Researcher: This site on an ArsR/SmtB family transcription factor from Fibrella forsythiae is rich in charged and polar side chains, with little hydrophobic surface. A binder has to compete with water for those groups and find nonpolar contact where it can. Ours is a nanobody.

The target sequence is: MPYQPTSTFEQAAYLLKGIAHPLRMQILKLLEQTPGLSVTDLMDRLQAEQSLVSHHLTRMRRKGLVVAEREGKNAYYSLSDQRFVTIIDLILDSRQLKALLGKAARGLAT

The starting nanobody is: QVQLVESGGGLVQVGGSLRLSCVVSGSIDPGYSMGWYRQAPGKRREMVADITGNGGTRYAGSVKGRFTISRDNAKKTSYLQMNNVKPEDTGVYYCRLIYGGIYWGQGTQVTVSS

This is the structural model for those sequences.
Amino acid sequence: MPYQPTSTFEQAAYLLKGIAHPLRMQILKLLEQTPGLSVTDLMDRLQAEQSLVSHHLTRMRRKGLVVAEREGKNAYYSLSDQRFVTIIDLILDSRQLKALLGKAARGLAT
Amino acid sequence: QVQLVESGGGLVQVGGSLRLSCVVSGSIDPGYSMGWYRQAPGKRREMVADITGNGGTRYAGSVKGRFTISRDNAKKTSYLQMNNVKPEDTGVYYCRLIYGGIYWGQGTQVTVSS
């Protein structure tokens, strides 16, 4: 019989892996602020190439992190659940990340 | 199962106001977003207004400044306040929910008459 991971944590880890990329985190943060952004809108805001933005959107959509809706010839993307950004914000506000950023800044000053 | 119940549609005179409501029934966690779409006779369904879970909004150019989308999270309700309505606002208005996927209401008719 083929392996079928049924563990709640295996499925949660699969979803978190879909978030764990700098560009994906930035995309998700933008979609929290403005619903319905196109690939072109995201390219402009991120100063990133179309193929790269489209690649990450496709991967996130397949994992259910974003939804796509067509309006004319363009696809517009929105968060499927705002709590995916809550996870990102908790990490960004963490003591561990702030300490790493502060240590790097003090290191540059010495 | 999640269901959407729209209300508030009807007949309204040009320049008048109308408020649409959409209540989400069923068990739902925070983090959903809501929106309103409309379809005029013989036309495609089009976005009117959209609101994220934290209150970010987007409007169609044709309604910006006249319509306001809002939400009451305690009541699981989205509102569309339609002010200064025009004949081109006539159509069936659909509530749309994003919660893991996309869910649609059955629609409520808005008719703008002179």
């Amino acid at each position: 019989m083929p392996y079928q991971p049924t563990s709640t944590f295996e499925q949660a880890a699969y979803l978190l892996k879909g978030i764990a990329h700098p560009l994906r985190m930035q995309i998700l943060k933008l979609l929290e602020q403005t619903p319905g952004l196109s690939v072109t809108d995201l390219m402009d805001r991120l100063q990133a190439e179309q193929s790269l933005v489209s690649h990450h959107l496709t991967r996130m959509r397949r994992k259910g992190l974003v939804v796509a809706e067509r309006e004319g010839k363009n696809a517009y993307y929105s968060l499927s659940d705002q709590r995916f950004v809550t996870i990102i914000d908790l990490i960004l506000d963490s003591r561990q990340l702030k300490a790493l950023l502060g240590k790097a800044a003090r290191g540059l000053a010495t | 199962q999640v269901q959407l119940v729209e209300s508030g549609g009807g007949l309204v005179q040009v320049g008048g106001s109308l408020r649409l409501s959409c209540v989400v029934s069923g068990s739902i966690d925070p983090g959903y977003s809501m929106g309103w779409y409309r379809q005029a006779p013989g036309k495609r369904r089009e976005m009117v207004a959209d609101i994220t879970g934290n209150g970010g909004t987007r409007y169609a150019g044709s309604v910006k400044g006249r319509f306001t989308i809002s939400r009451d999270n305690a009541k699981k309700t989205s509102y569309l306040q339609m002010n200064n309505v025009k004949p081109e606002d006539t159509g069936v208005y659909y509530c749309r929910l994003i919660y893991g996927g996309i869910y649609w209401g059955q629609g409520t008719q808005v008719t703008v008459s002179s």

Modeller: Everything said here about binding, structures and outcomes alike, comes from computational prediction rather than measurement. Numbering is sequential along each chain, without an antibody scheme. Initially, CDR1 lies against target Q82 and R83, CDR2 against target E32, P35 and E71, and CDR3 against target V67, E69 and S80.

Researcher: Should I prioritize P30→N + T52→E when choosing binders to make?

Modeller: No, predicted binding falls sharply. In the starting nanobody, the P30 backbone hydrogen-bonds to target R83, while T52 bonds to the backbone of target E32 and rests against target P35. The mutant cannot be placed reliably. A glutamate near target E32 could be repelled, but the substitutions' effects cannot be separated.

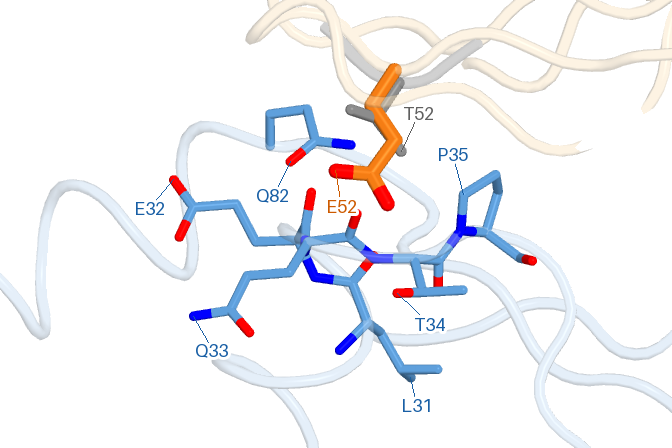
T52→E overlaid on the earlier pose near target E32 and P35, with the old side chain gray, the new one orange and target residues blue. Dashes in these pictures mark polar contacts in a single prediction; the text goes by what most predictions agree on, which may be fewer bonds.

Researcher: With P30→L + Y99→F, would the nanobody hold on more firmly?

Modeller: No, far less firmly, the prediction says. Binder Y99 in CDR3 only grazes target S80 and R83. Phenylalanine removes its hydroxyl, while leucine removes proline's restraint on CDR1. With no dependable arrangement emerging, either change could be responsible.

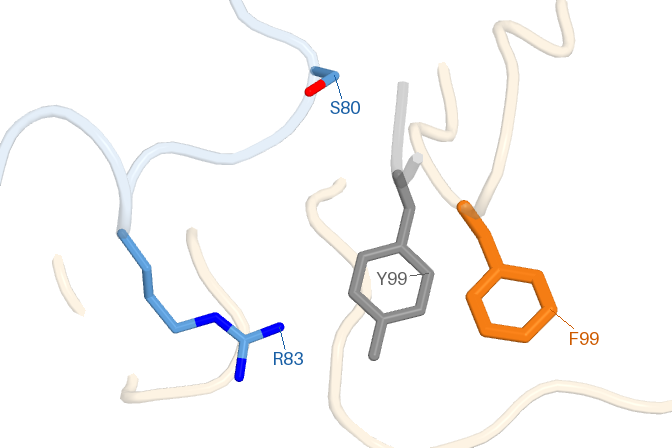
Y99→F beside target S80 and R83.

Researcher: Tell me plainly whether P30→W alone helps or harms.

Modeller: It harms predicted binding in this design. Proline's backbone bonds to target R83, whereas the tryptophan mutant has no trustworthy placement. Exchanging a rigid residue for a bulky one may unsettle CDR1.

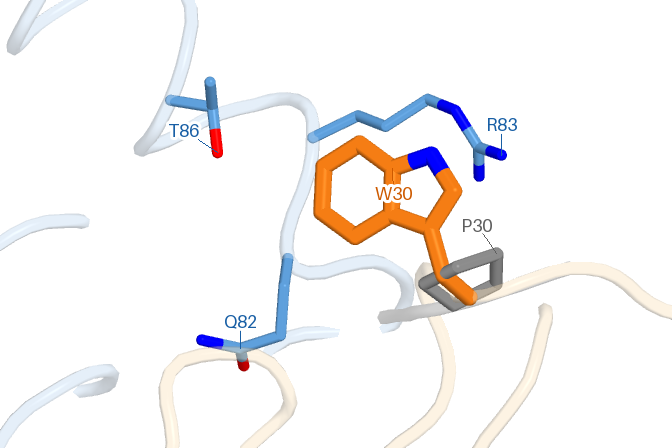
P30→W beside target Q82, R83 and T86.

Researcher: Which word fits binding with D29→G + I98→T, stronger or weaker?

Modeller: Weaker, by a large predicted margin. Binder D29 forms a salt bridge with target R83, and binder I98 sits against target V67 and S80. Glycine removes the charge, and threonine makes a hydrophobic contact smaller and more polar. Either loss could explain why the mutant's position is uncertain.

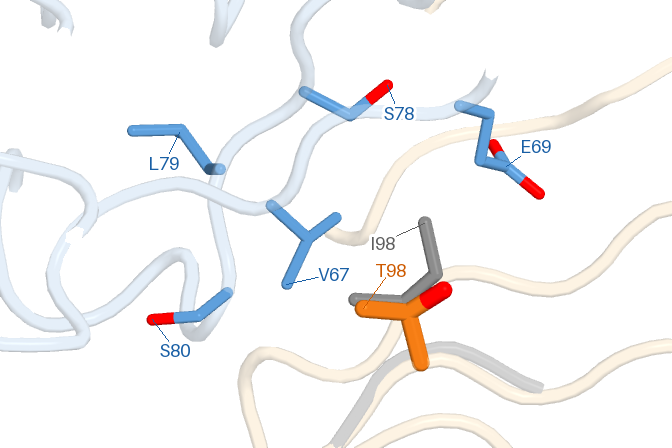
I98→T overlaid on the earlier pose near target V67, E69 and S80.

Researcher: Does N54→Q outperform the current lead?

Modeller: No, it is predicted to underperform badly. Binder N54 in CDR2 lies against target E32 and hydrogen-bonds to it. Glutamine keeps the amide, yet no convincing complex emerges. Its extra carbon may carry the amide beyond a good bonding position.

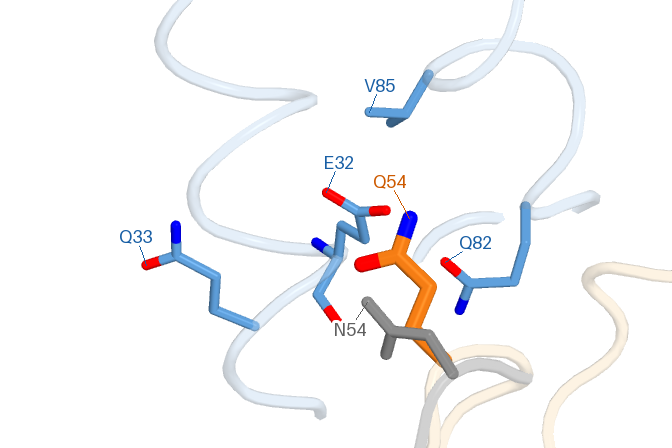
N54→Q overlaid on the earlier pose near target E32, Q33 and Q82.

Researcher: Does S33→D deserve priority?

Modeller: No, computed binding drops steeply. Binder S33 in CDR1 brushes target L79 and Q82, and the aspartate mutant has no reliable placement. A carboxylate there might lose its surrounding water without gaining a positive partner.

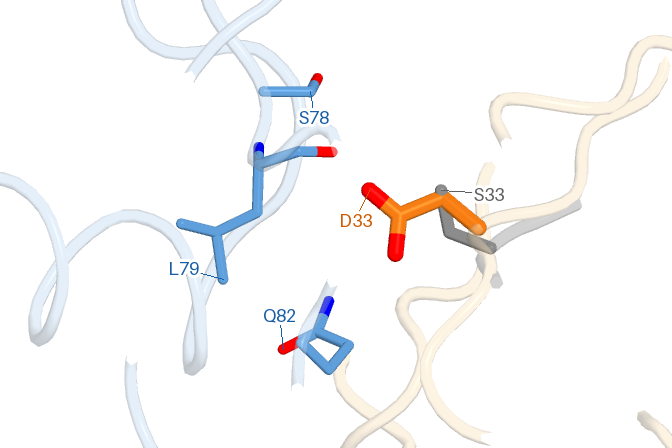
S33→D overlaid on the earlier pose near target S78, L79 and Q82.

Researcher: Would G56→N + G100→T give a firmer hold?

Modeller: No, a much looser one is expected. Binder G56 skims target Q33 and P35, while binder G100 shares a backbone-to-backbone hydrogen bond with target S80. The mutant's contacts are unresolved. Glycine permits tight turns and close approaches, so either position might resist a side chain.

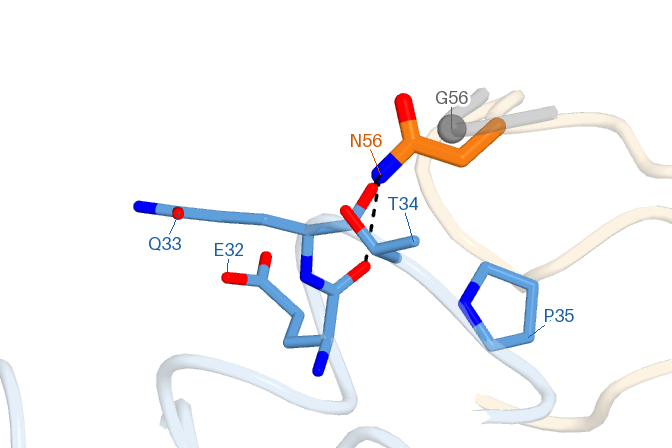
G56→N beside target E32, Q33, T34 and P35.

Researcher: Does G53→Y help or harm?

Modeller: It helps predicted binding, and this mutant replaces the starting design as the current lead. Binder G53 in CDR2 hardly reaches target Q82, whereas tyrosine settles against it. An aromatic ring suits glutamine's flat amide and short carbon chain, so it probably fills unused space.

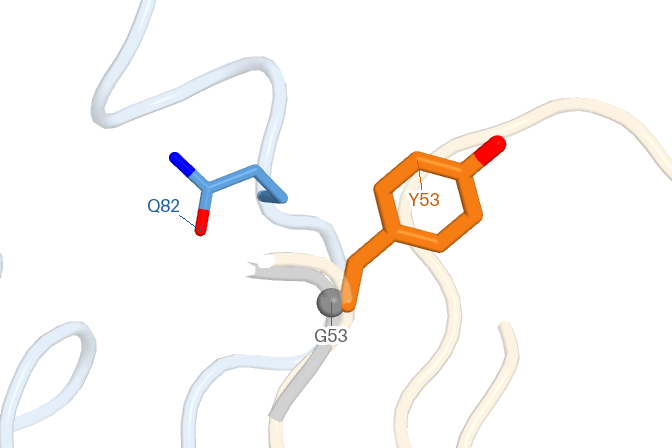
G53→Y beside target Q82.

Researcher: On that background, is binding with G56→I stronger or weaker?

Modeller: Much weaker in the prediction. Binder G56 has only glancing contact with target E32, Q33 and P35, and isoleucine leaves the nanobody without a credible placement. Its branched side chain may crowd this edge or distort the CDR2 turn.

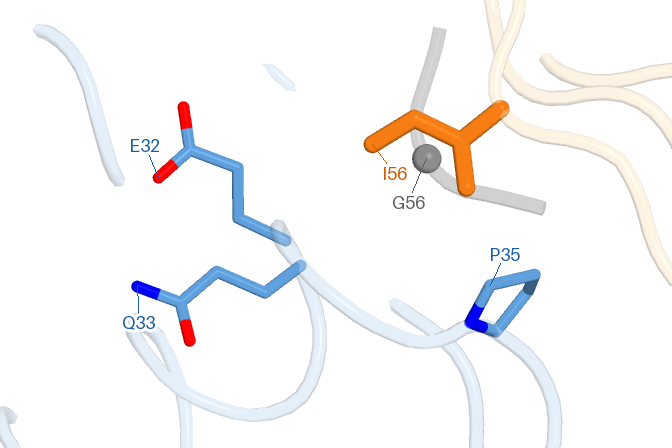
G56→I beside target E32, Q33 and P35.

Researcher: Does Y99→R beat the current lead?

Modeller: No, they are predicted to perform alike, so tyrosine stays. It scarcely meets target S80, while arginine brings a positive charge near target R83. That looks unfavorable, but exposure to water may soften the repulsion.

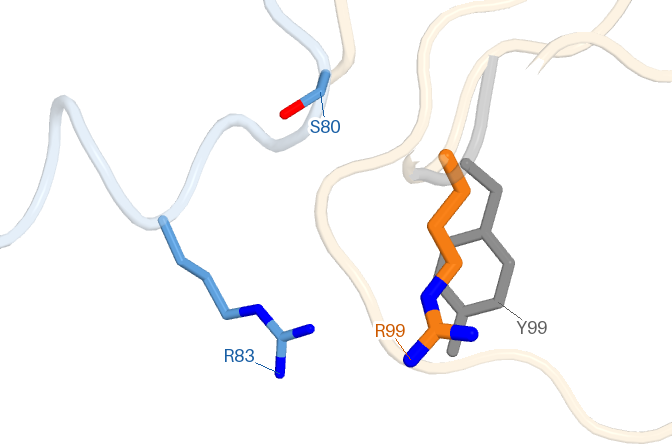
Y99→R beside target S80 and R83.

Researcher: Should R96→K move up my list?

Modeller: There is no particular reason, since modelled binding is about unchanged, and it is not kept. Either residue at this CDR3 position lies against target E69 and forms a salt bridge with it. Elsewhere, binder D50 loses its like-charge proximity to target E69, and binder R58 loses a hydrogen bond to the target G36 backbone. Those effects may offset each other.

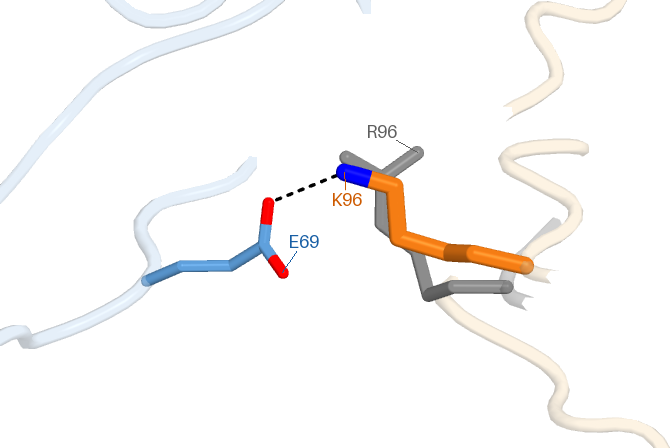
R96→K beside target E69.

Researcher: Would I98→L grip the target more firmly?

Modeller: No, the predicted grip is far weaker. Binder I98 fits against target V67 and S80, but the leucine mutant cannot be positioned with confidence. These side chains match in size and are both hydrophobic, which suggests that the position of the branch matters.

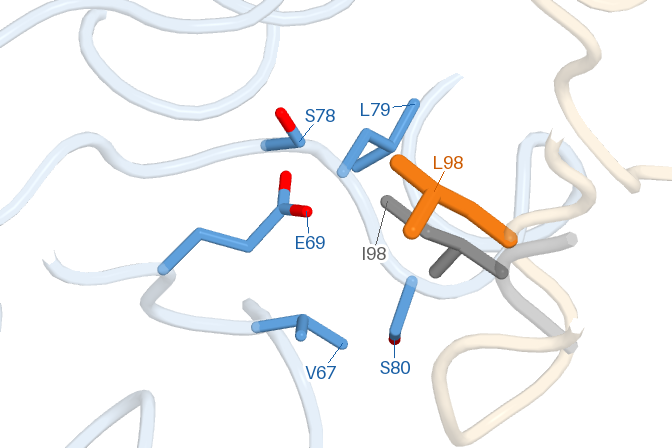
I98→L beside target V67, E69 and S80.

Researcher: Plainly, does R96→K + Y99→L help or harm?

Modeller: It helps, by prediction, and both substitutions enter the current lead. Binder K96 keeps the salt bridge to target E69, with less packing. Binder L99 nestles against target D81, where tyrosine only grazed target S80. Binder D50 and R58 change as they do with lysine alone. Since that single substitution is about neutral, leucine's new contact probably supplies the gain, though it could depend on the pairing.

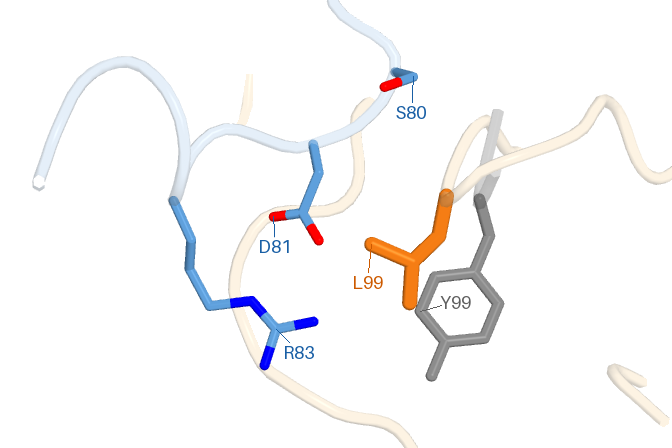
Y99→L beside target S80, D81 and R83.

Researcher: Stronger or weaker with T57→K?

Modeller: Neither; computed binding is about equal, and threonine stays. Both residues at this CDR2 position merely skim target Q33, T34 and P35, so the added charge apparently finds no partner.

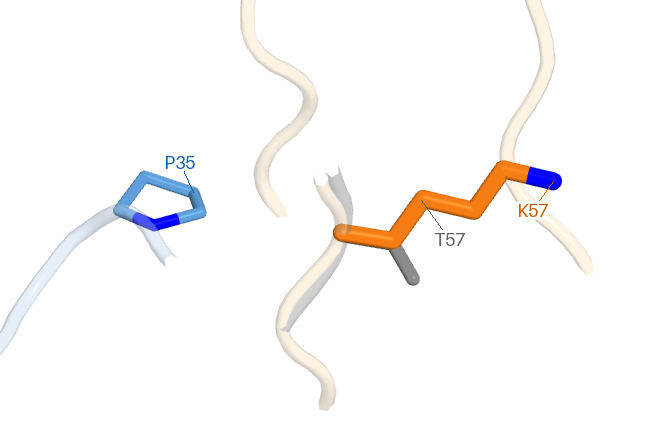
T57→K beside target P35.

Researcher: Does P30→W, made on this background, outperform the current lead?

Modeller: Yes, it is predicted to bind better and is carried forward. Binder W30 retains the backbone hydrogen bond to target R83 and adds packing against target Q82 and R83, whose flat end groups suit a broad ring. Binder D29 loses its packing against that arginine but keeps the salt bridge. The same substitution harms the starting design, so the intervening changes may steady the complex enough to accommodate it.

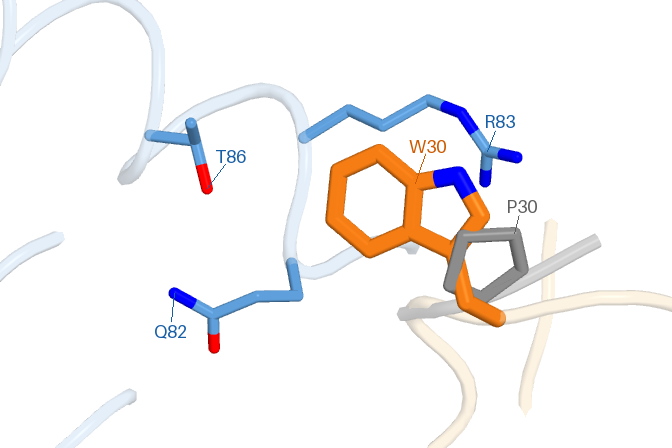
P30→W beside target Q82, R83 and T86.

Researcher: Is the reversal K96→R worth prioritizing?

Modeller: Not particularly; expected binding is much the same, so lysine stays. The salt bridge to target E69 persists, although binder framework residue Y37 loses a hydrogen bond to target E71. Either positive side chain seems to serve.

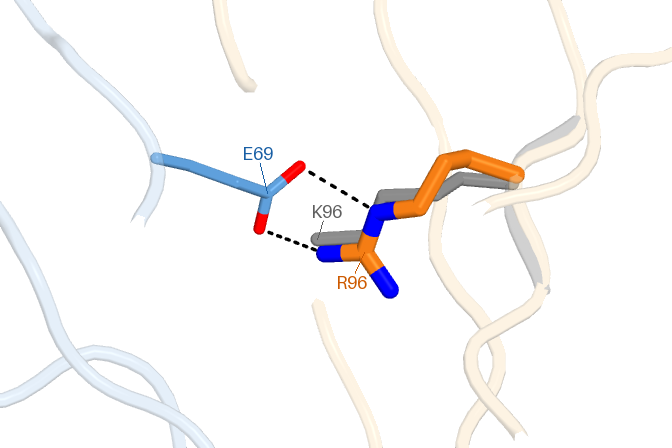
K96→R beside target E69.

Researcher: Would the hold be firmer with G56→V?

Modeller: No, it is modelled as less firm, and glycine stays. Valine likewise only brushes target E32, Q33 and P35. However, binder T52 loses its packing against target E32 and its bond to that residue's backbone, and binder Y37 loses its bond to target E71. The added bulk appears to shift the interface without contributing useful contact.

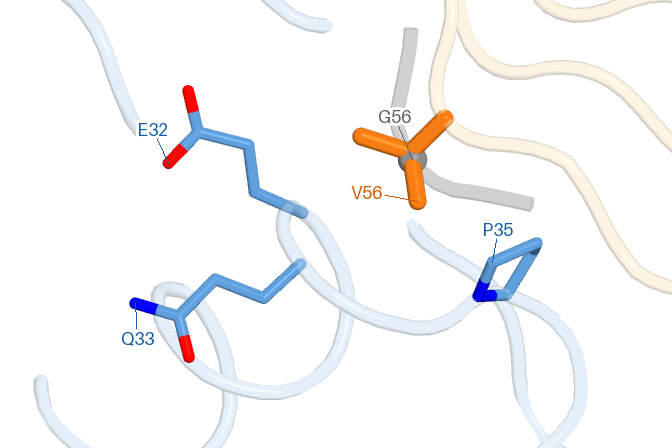
G56→V beside target E32, Q33 and P35.

Researcher: Which design comes out best overall?

Modeller: The one carrying P30→W + G53→Y + R96→K + Y99→L. Its predicted binding is far better than the starting nanobody's, with moderate confidence in the interface.

Its sequence is: QVQLVESGGGLVQVGGSLRLSCVVSGSIDWGYSMGWYRQAPGKRREMVADITYNGGTRYAGSVKGRFTISRDNAKKTSYLQMNNVKPEDTGVYYCKLILGGIYWGQGTQVTVSS

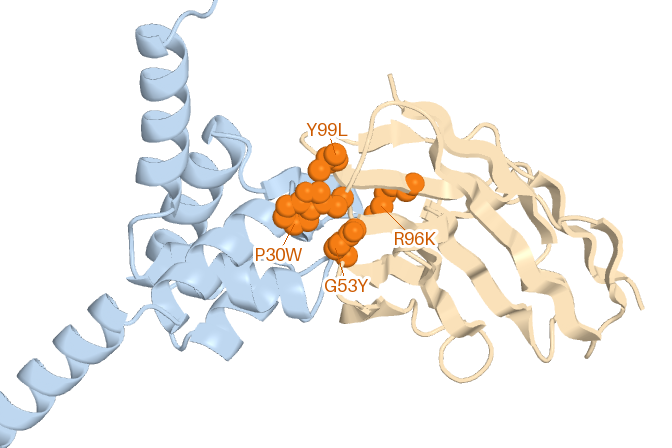
The final complex, with the target pale blue, the binder pale orange and the side chains that differ from the start as orange spheres.

Researcher: What does this target want from a binder?

Modeller: The predictions favor aromatic or hydrophobic side chains laid against its polar stretch from D81 to R83. Binder Y53 covers target Q82, binder L99 meets target D81, and binder W30 spans target Q82 and R83, though tryptophan helps only in the already improved background.

They also favor keeping complementary charges: binder D29 for target R83, binder R58 for target E71, and lysine or arginine at binder position 96 for target E69. Short polar side chains at binder T52 and N54 suit target E32, and binder Y37 bonds to target E69 and E71. Binder I98 and I102 cover target V67, while binder G31 and G100 pair their backbones with target Q82 and S80, respectively.

On the binder, the predictions argue against branched bulk at G56, an acid at S33, a longer amide at N54 and leucine at I98. Acid at position 52 and the loss of D29 or G100 are also suspect, though each appears only alongside another substitution.